# Changing a minibinder for a tetratricopeptide repeat protein

The target is a tetratricopeptide repeat-containing protein from *Sinomicrobium oceani*.

Target sequence: MSEVCLNHIEEYWKSRTVASNTLFNEEKYTEALAGYKEALYRAEVLNNHFETCKSSEIPFIQIYMISCNNMAFTYLEMKQQKKAEAILRRSMYYLLHQLRKKAMKDCKIMLQKELQRASVSYLHHIDKANRDTQLVTLLESMRATEGKTN

Starting binder: MKKSSAEKFKEFFEEAIDVLKEYSENDDDLDEIKEILAEFTGDDVDEALVDLFEKILKIGEKNKKAGTALLKLALNYLFNQ

Co-folded model of the target and the binder:
């Protein structure tokens, strides 16, 4: 698949995600979820062509993680905790799969940071009965660091 | 206090074994984790880490308490390496 075609897929992913964010903010969770599922499908297409995405600087890892998180948070608002748990676990398995690839060795530090962030998020949102003050502080520290990036 | 990556990983692994023994929920899971440690030569920390994380996630699918405790250990390892 050509770089131009993958750029169009990335732009469609952005458009679907933004439209679904609007629906989510309007508390139209069923409609937001449908849009986020379409966005995740496009993230999967980009990942099937990850070598071209990498050379084209398309952020296919971040796109996949954002798509999974958006679905998970929508499931949580819909009180579907089991489905949210499943998609969050799926995103961690995805990161582990990327860490196994020789072609992704130059991204090891970034992938480990994404896995760290995904693990904190999973523990925070899924283990509500045993929420840990250290985990909340850690999550807040990670968000503050992101807010200071250029 | 500069331990090698292999030493830090081995300590994390031994803690994971201890957590799983306390939960005592599946001898097969404990055996699988011990096999990953037994195969660890000190040269393949990244591969062994990925293998262990995958087992932790699979354990958590069936035993949320064990999986949560193990994932907290893994997260602590990632923050401290």

All structures and binding outcomes here are computational predictions, and none has been measured.

## E61Y + K72N

Against the starting design, the E61Y + K72N mutant loses on predicted affinity. Binder Glu61, on helix 3, forms a salt bridge with target Arg89 and a hydrogen bond to target Tyr93, whereas tyrosine merely rests against Arg89. On helix 4, the shorter Asn72 loosens the contact Lys72 makes with target Leu123. Either change could be responsible, and the starting design remains the current lead.

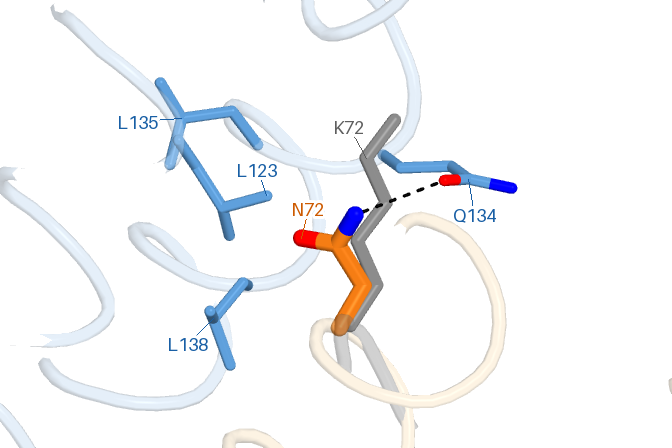
K72N near target Leu123, Leu135 and Leu138, with the old side chain in gray (overlaid on the new pose), the new one in orange and target residues in blue. Throughout, dashed lines are the polar contacts of just the one model drawn; the text counts only contacts that most of the models share.

## D46S + L71E + F79L

With D46S + L71E + F79L, predicted affinity falls far below the current lead's. The mutant cannot be placed reliably, so only the old contacts offer clues. Serine lacks the charge that pairs Asp46 with target Lys108, and leucine is smaller than Phe79, which lies against target Leu138 and Met142. Glutamate puts a charge where Leu71 nestles among target Ser119, Tyr122 and Leu123, a plausibly costly swap. All three are dropped.

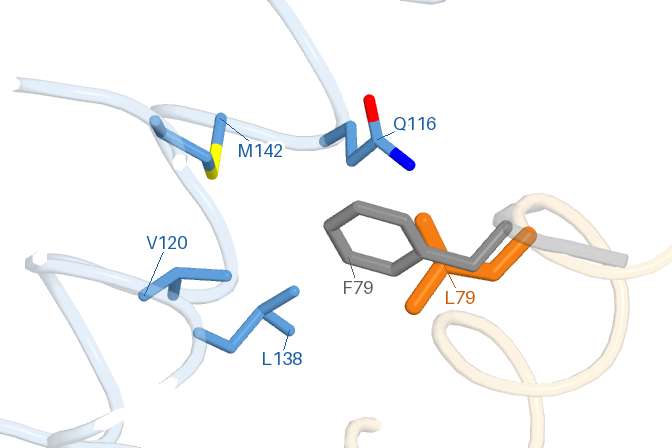
F79L, laid onto the earlier design's pose, with target Gln116, Val120, Leu138 and Met142.

## K64R + F79E

The K64R + F79E mutant is predicted to engage the target more strongly. On helix 4, Arg64 keeps lysine's salt bridge to target Glu85 and also packs against that residue, but gives up target Ile126. Glu79 leaves the hydrophobic Leu138 and Met142 of the target for polar Gln116, a reasonable neighbor for a carboxylate. The binder also shifts, so the gain cannot be assigned to one change. Both enter the current lead.

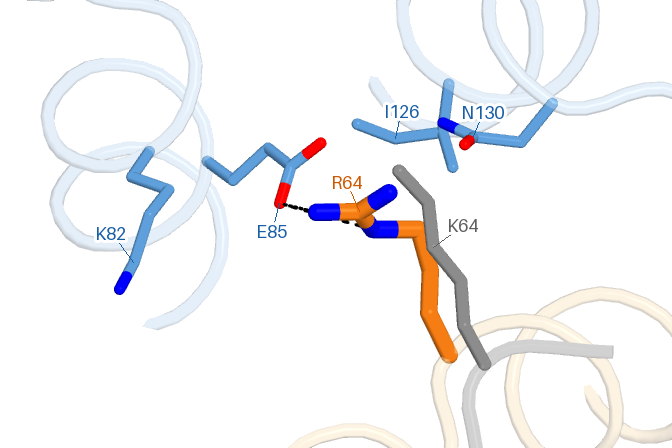
K64R with target Lys82, Glu85, Ile126 and Asn130, the old binder overlaid on the new pose.

## E15D + L75I

After E15D + L75I, predicted affinity is about the same. On helix 4, Leu75 sits against target Gln116, Ser119 and Val120, while isoleucine only grazes this area. Asp15, on helix 1, just reaches target Met142. New helix 3 contacts, including a restored salt bridge from Glu61 to target Arg89, may compensate for the looser fit. Neither change is kept.

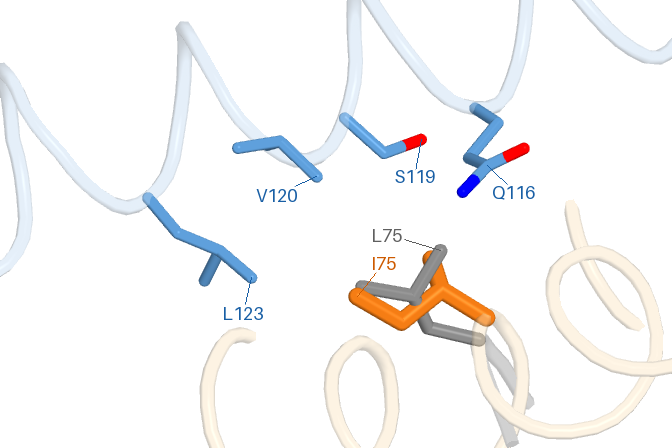
L75I beside target Gln116, Ser119, Val120 and Leu123.

## E61V + K65A

In the E61V + K65A mutant, the modelled interaction is roughly preserved, though the binder shifts. Valine still touches target Arg89 but cannot make Glu61's hydrogen bond to target Tyr93, which therefore seems dispensable. Position 65 has no steady target contact in either form. The current lead stands.

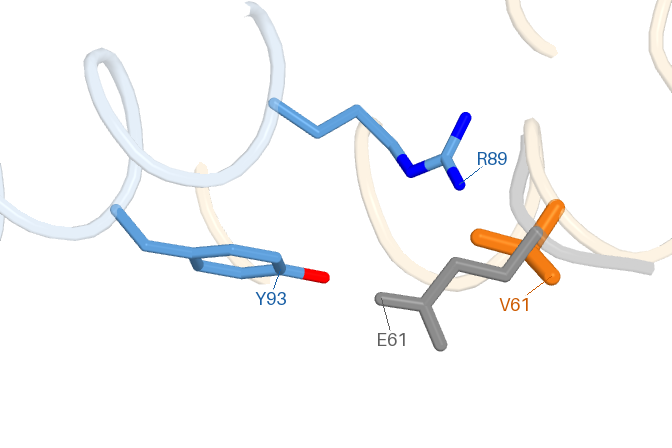
E61V beside target Arg89 and Tyr93.

## E47I + F53R

Against the current lead, E47I + F53R loses on predicted affinity. Arg53, on helix 3, keeps phenylalanine's contacts with target Leu96 and Leu115 and adds hydrogen bonds to target Gln116 and Ser119. These may not repay the cost of putting a charge between leucines. The binder shifts, loosening Leu78 and Glu79, and Ile47 loses glutamate's faint contact with target Arg100. Both changes are discarded.

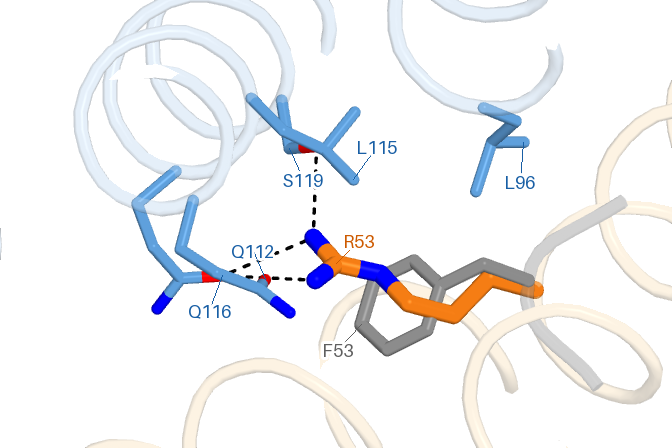
F53R with target Leu96, Leu115, Gln116 and Ser119, the old binder overlaid on the new pose.

## L37A + L75I

With L37A + L75I, predicted affinity rises above the current lead's. In a shifted pose, Ile75 packs against target Ser119 and Val120 and, unlike Leu75, has a backbone-mediated hydrogen bond with target Gln116. Binder Glu79 also hydrogen-bonds to Gln116, and Glu61 regains its salt bridge to target Arg89.

Position 37, on helix 2, makes no steady target contact. Since L75I only ties when paired with E15D, its value seems to depend on context, perhaps on how the helices settle. Both changes are carried forward.

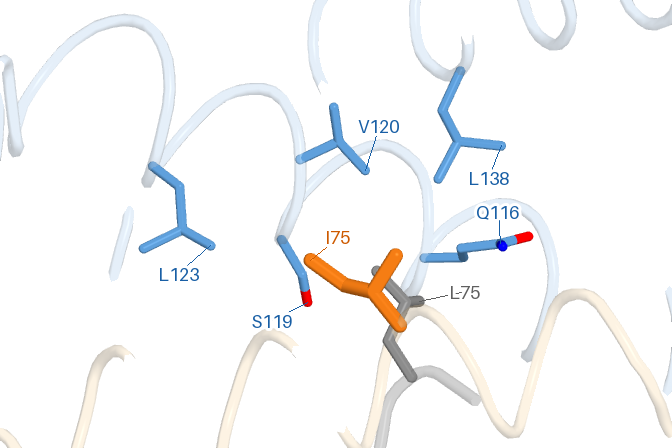
L75I with target Gln116, Ser119, Val120 and Leu123, the old binder overlaid on the new pose.

## E54A + L71F

The E54A + L71F mutant's predicted engagement with the target fades. Alanine removes the salt bridge from binder Glu54 to target Arg100. Phe71 keeps leucine's partners and also reaches target Met92, but hydrogen bonds at binder positions 61 and 75 disappear. Lost charge pairing, crowding by the ring, or both could explain the result. Neither change is kept.

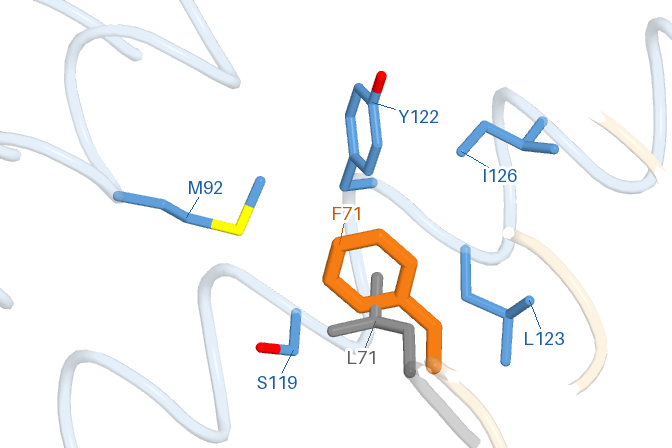
L71F among target Met92, Ser119, Tyr122, Leu123 and Ile126.

## F53I + L73K

After F53I + L73K, predicted affinity is essentially unchanged. Isoleucine covers target Leu96 and Leu115 as phenylalanine does, suggesting that this patch needs no aromatic ring. Position 73, on helix 4, stays clear of the target. The current lead is retained.

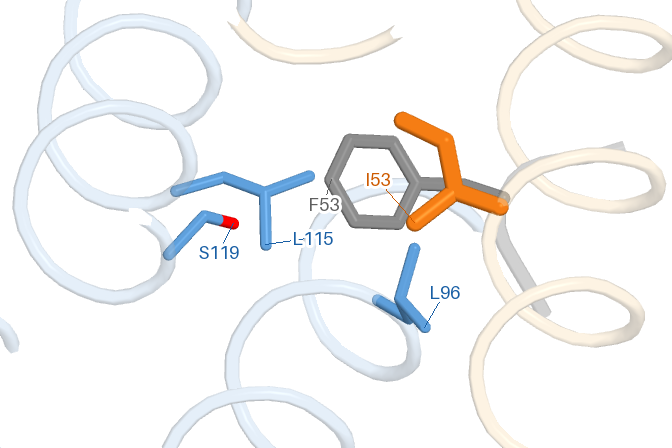
F53I beside target Leu96, Leu115 and Ser119.

## E61S + K72R

In the E61S + K72R mutant, the modelled interaction holds about level. Serine gives up Glu61's polar bonds to target Arg89 and Tyr93. Where Lys72 rests against Asn130 in a target loop, arginine hydrogen-bonds to its backbone and forms a salt bridge with target Asp132. Gain and loss may cancel, or both may be minor. Neither change is adopted.

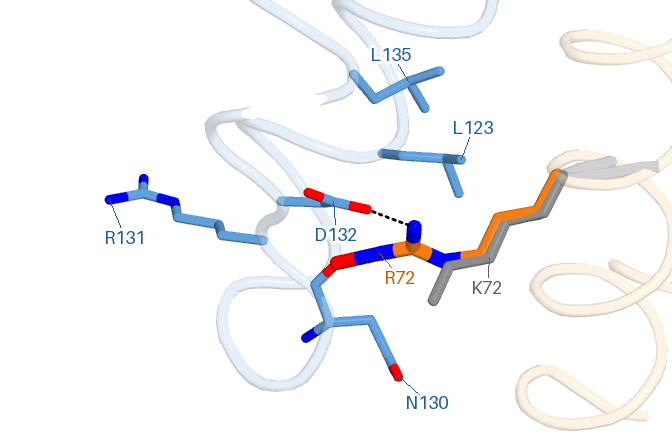
K72R near target Leu123, Asn130, Arg131 and Asp132.

## K8L + I59V + T68A

Against the current lead, K8L + I59V + T68A loses on predicted affinity. Only Thr68, on helix 4, has steady target contacts, packing against Leu123 and hydrogen-bonding to Asp127. Alanine lacks the hydroxyl and scarcely reaches Leu123. It is the likeliest cause, though the other changes could affect the binder's fold. All are dropped.

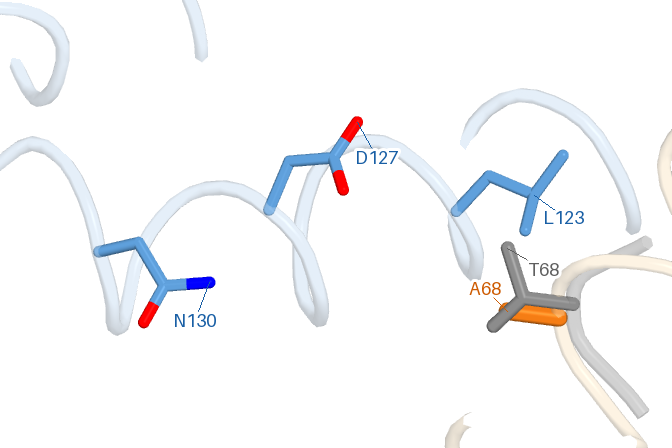
T68A beside target Leu123, Asp127 and Asn130.

## I75L + E79D

With I75L + E79D, predicted affinity drops below the current lead's. Leu75 still lies against target Ser119 and Val120, but the hydrogen bonds from both changed positions to target Gln116 vanish. The shorter Asp79 instead meets target Leu138, a poor partner for a charge. Binder Gln81 also loses its bond to target Gln112, so this polar network may matter. Ile75 and Glu79 stay.

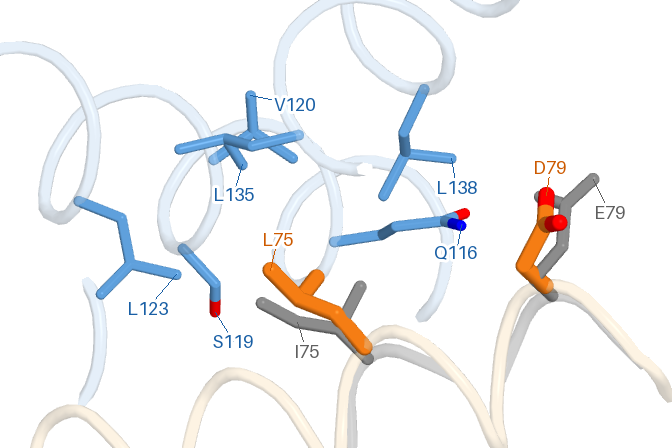
I75L + E79D with target Gln116, Ser119, Val120 and Leu138.

## D51Y + R64L

The D51Y + R64L mutant is predicted to engage the target more weakly. Each change removes a salt bridge, Asp51's to target Arg100 and Arg64's to target Glu85. Tyr51 finds no steady partner, and Leu64's contact with target Ile126 apparently does not make up the difference. The current lead keeps both charges.

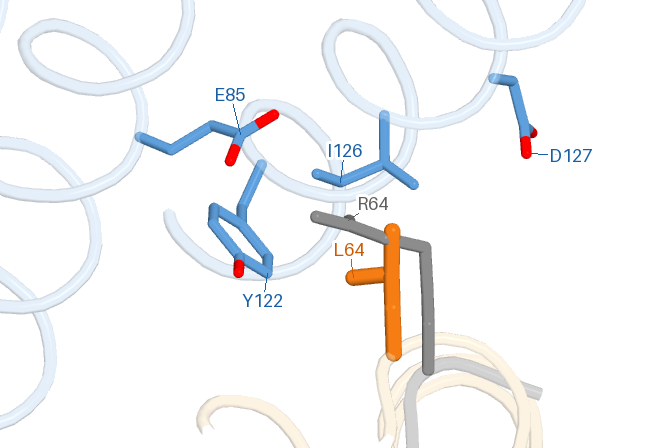
R64L near target Glu85, Tyr122, Ile126 and Asp127.

## I75F + L78E + Q81D

After I75F + L78E + Q81D, predicted affinity is far lower. Bulky Phe75 touches target Gln116 and Val120 but loses Ser119 and the hydrogen bond to Gln116. Glu78 hardly reaches Gln116, which leucine packs against, and Asp81, at the binder's tail, loses glutamine's bond to target Gln112. The end of helix 4 seems to lose its fit, and all three changes are discarded.

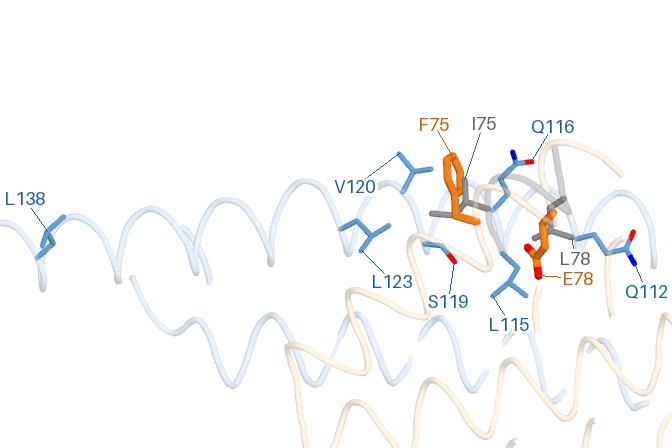
I75F + L78E with target Gln112, Gln116, Ser119 and Val120.

## M1S + F13L + D44N

In the M1S + F13L + D44N mutant, the modelled interaction is strengthened. Positions 1 and 44 lie in loops and position 13 in helix 1, and none holds a steady target contact before or after. The contacts therefore do not explain the gain, which may come through the binder's own structure. All three changes join the current lead.

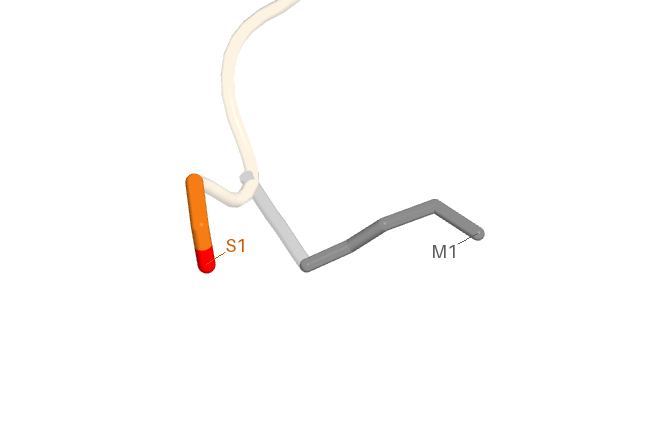
M1S, with the old binder overlaid on the new pose and no target residue close enough to draw.

## V19I + F53I

Against the current lead, V19I + F53I ties on predicted affinity. Ile53 again replaces phenylalanine against target Leu96 and Leu115, while position 19, on helix 1, stays away from the interface. A new salt bridge from binder Glu79 to target Lys113 brings no evident net benefit. Neither change is kept.

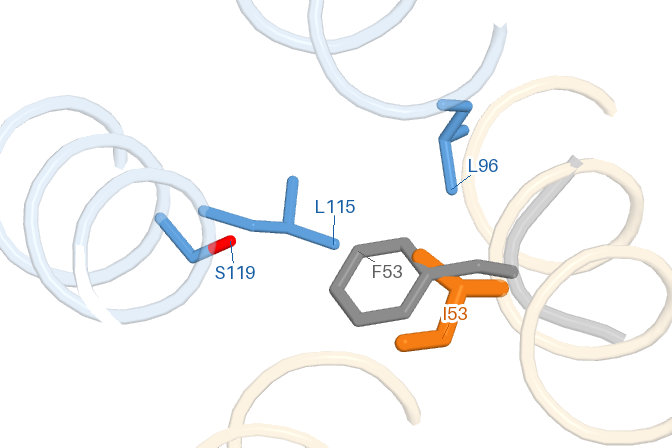
F53I with target Leu96, Leu115 and Ser119.

## F53I + G60I

With F53I + G60I, predicted affinity roughly matches the current lead's. Ile53 keeps the same leucine partners. On helix 3, Gly60 only brushes target Arg89, whereas Ile60 reaches target Tyr122 and Ile126. However, binder Leu71 loses target Ser119 and Tyr122, and Thr68 its hydrogen bond, so the added bulk seems to trade one contact for another. The current lead stands.

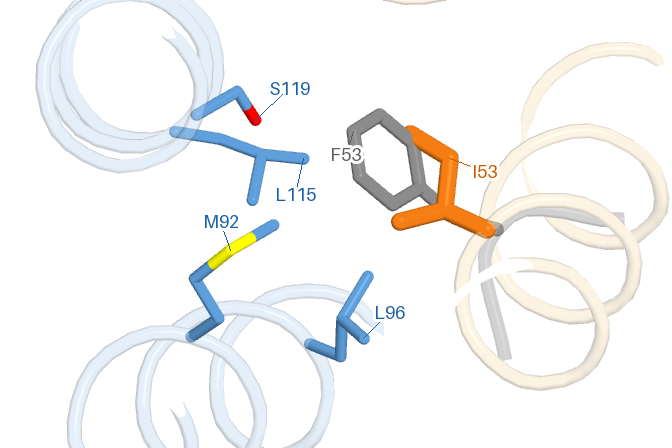
F53I near target Met92, Leu96, Leu115 and Ser119.

## D46Y + E61W

The D46Y + E61W mutant's predicted engagement with the target weakens. Aromatic rings replace the helix 3 acids that pair with target Lys108 and Arg89. Tyr46 still touches Lys108 and hydrogen-bonds to the backbone of target Leu99, while Trp61 just rests on Arg89. Binder positions 68, 72 and 75 also lose hydrogen bonds. Because valine and serine are tolerated at 61, bulk may matter more there than charge. Both changes are dropped.

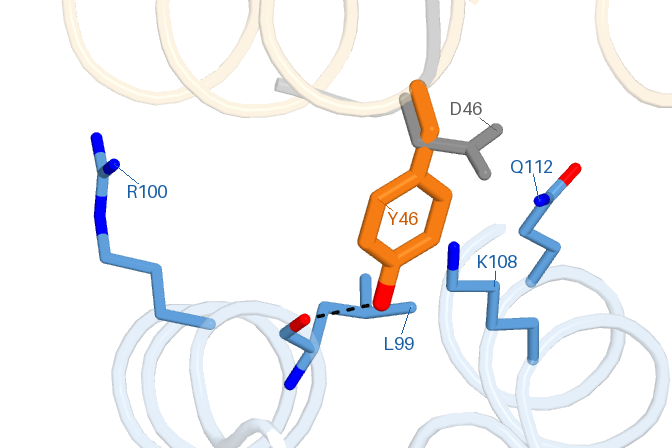
D46Y near target Leu99, Arg100, Lys108 and Gln112.

## V45A + F53I + T68A

After V45A + F53I + T68A, predicted affinity is lower. Position 45 has no steady target contact, and Ile53, seen in three ties, keeps its usual partners. Suspicion again falls on Ala68, which loses threonine's hydrogen bond to target Asp127 and its packing against target Leu123 and Asn130. Nearby, binder Leu71 loses Leu123 too. None of the changes is kept.

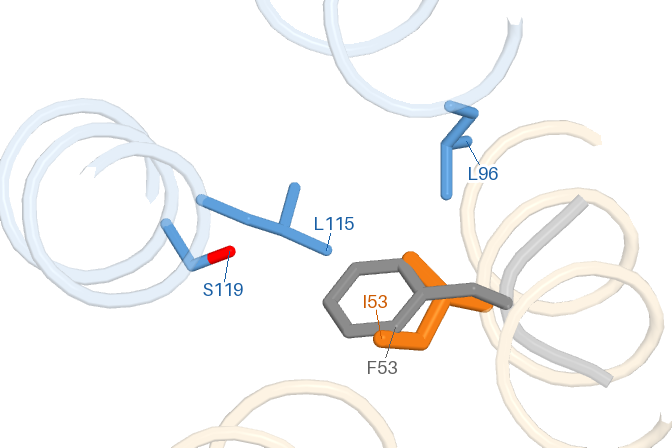
F53I alongside target Leu96, Leu115 and Ser119.

## The final design

The best design is M1S + F13L + L37A + D44N + K64R + L75I + F79E. It is predicted to bind far better than the starting design, with a confidently modelled interface.

Final binder: SKKSSAEKFKEFLEEAIDVLKEYSENDDDLDEIKEIAAEFTGDNVDEALVDLFEKILKIGEKNRKAGTALLKLAINYLENQ

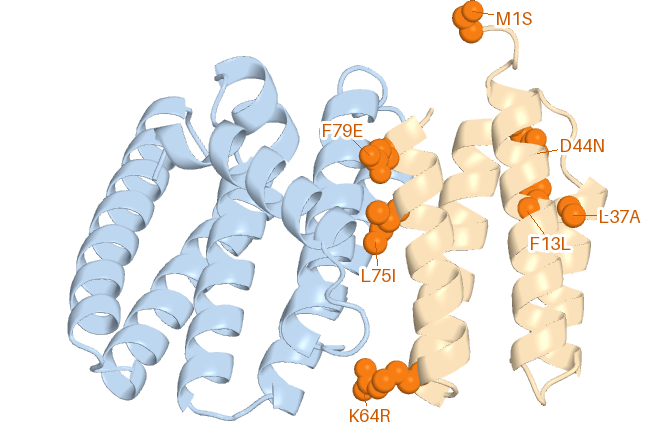
The final complex, with the target in pale blue, the binder in pale orange and side chains that differ from the start as orange spheres.

## What this target wants from a binder

The predictions favor a hydrophobic center on binder helices 3 and 4, though every mutant combines changes, so single-position preferences are inferences. Val50, Leu57 and phenylalanine or isoleucine at 53 cover the target's Met92, Tyr93, Leu96, Leu99 and Leu115. Leu71, Ile75 and Leu78 follow the target helix from Gln112 to Leu123.

Around this center, they favor complementary polar groups: Asp46 for target Lys108, Asp51 and Glu54 for target Arg100, Arg64 for target Glu85, Thr68 for target Asp127, and Gln81 for target Gln112. Position 61 accepts glutamate, valine or serine, and position 72 lysine or arginine. Glutamate at 79 accompanies a gain but has no steady contact in the final model.

The predictions disfavor charges at 53, 71 and 78, aromatic rings at 61, 71 and 75, alanine at 68, and removing the salt bridges to target Lys108, Arg100 and Glu85. Extra contacts alone do not ensure better predicted binding, and changes away from the interface can improve it.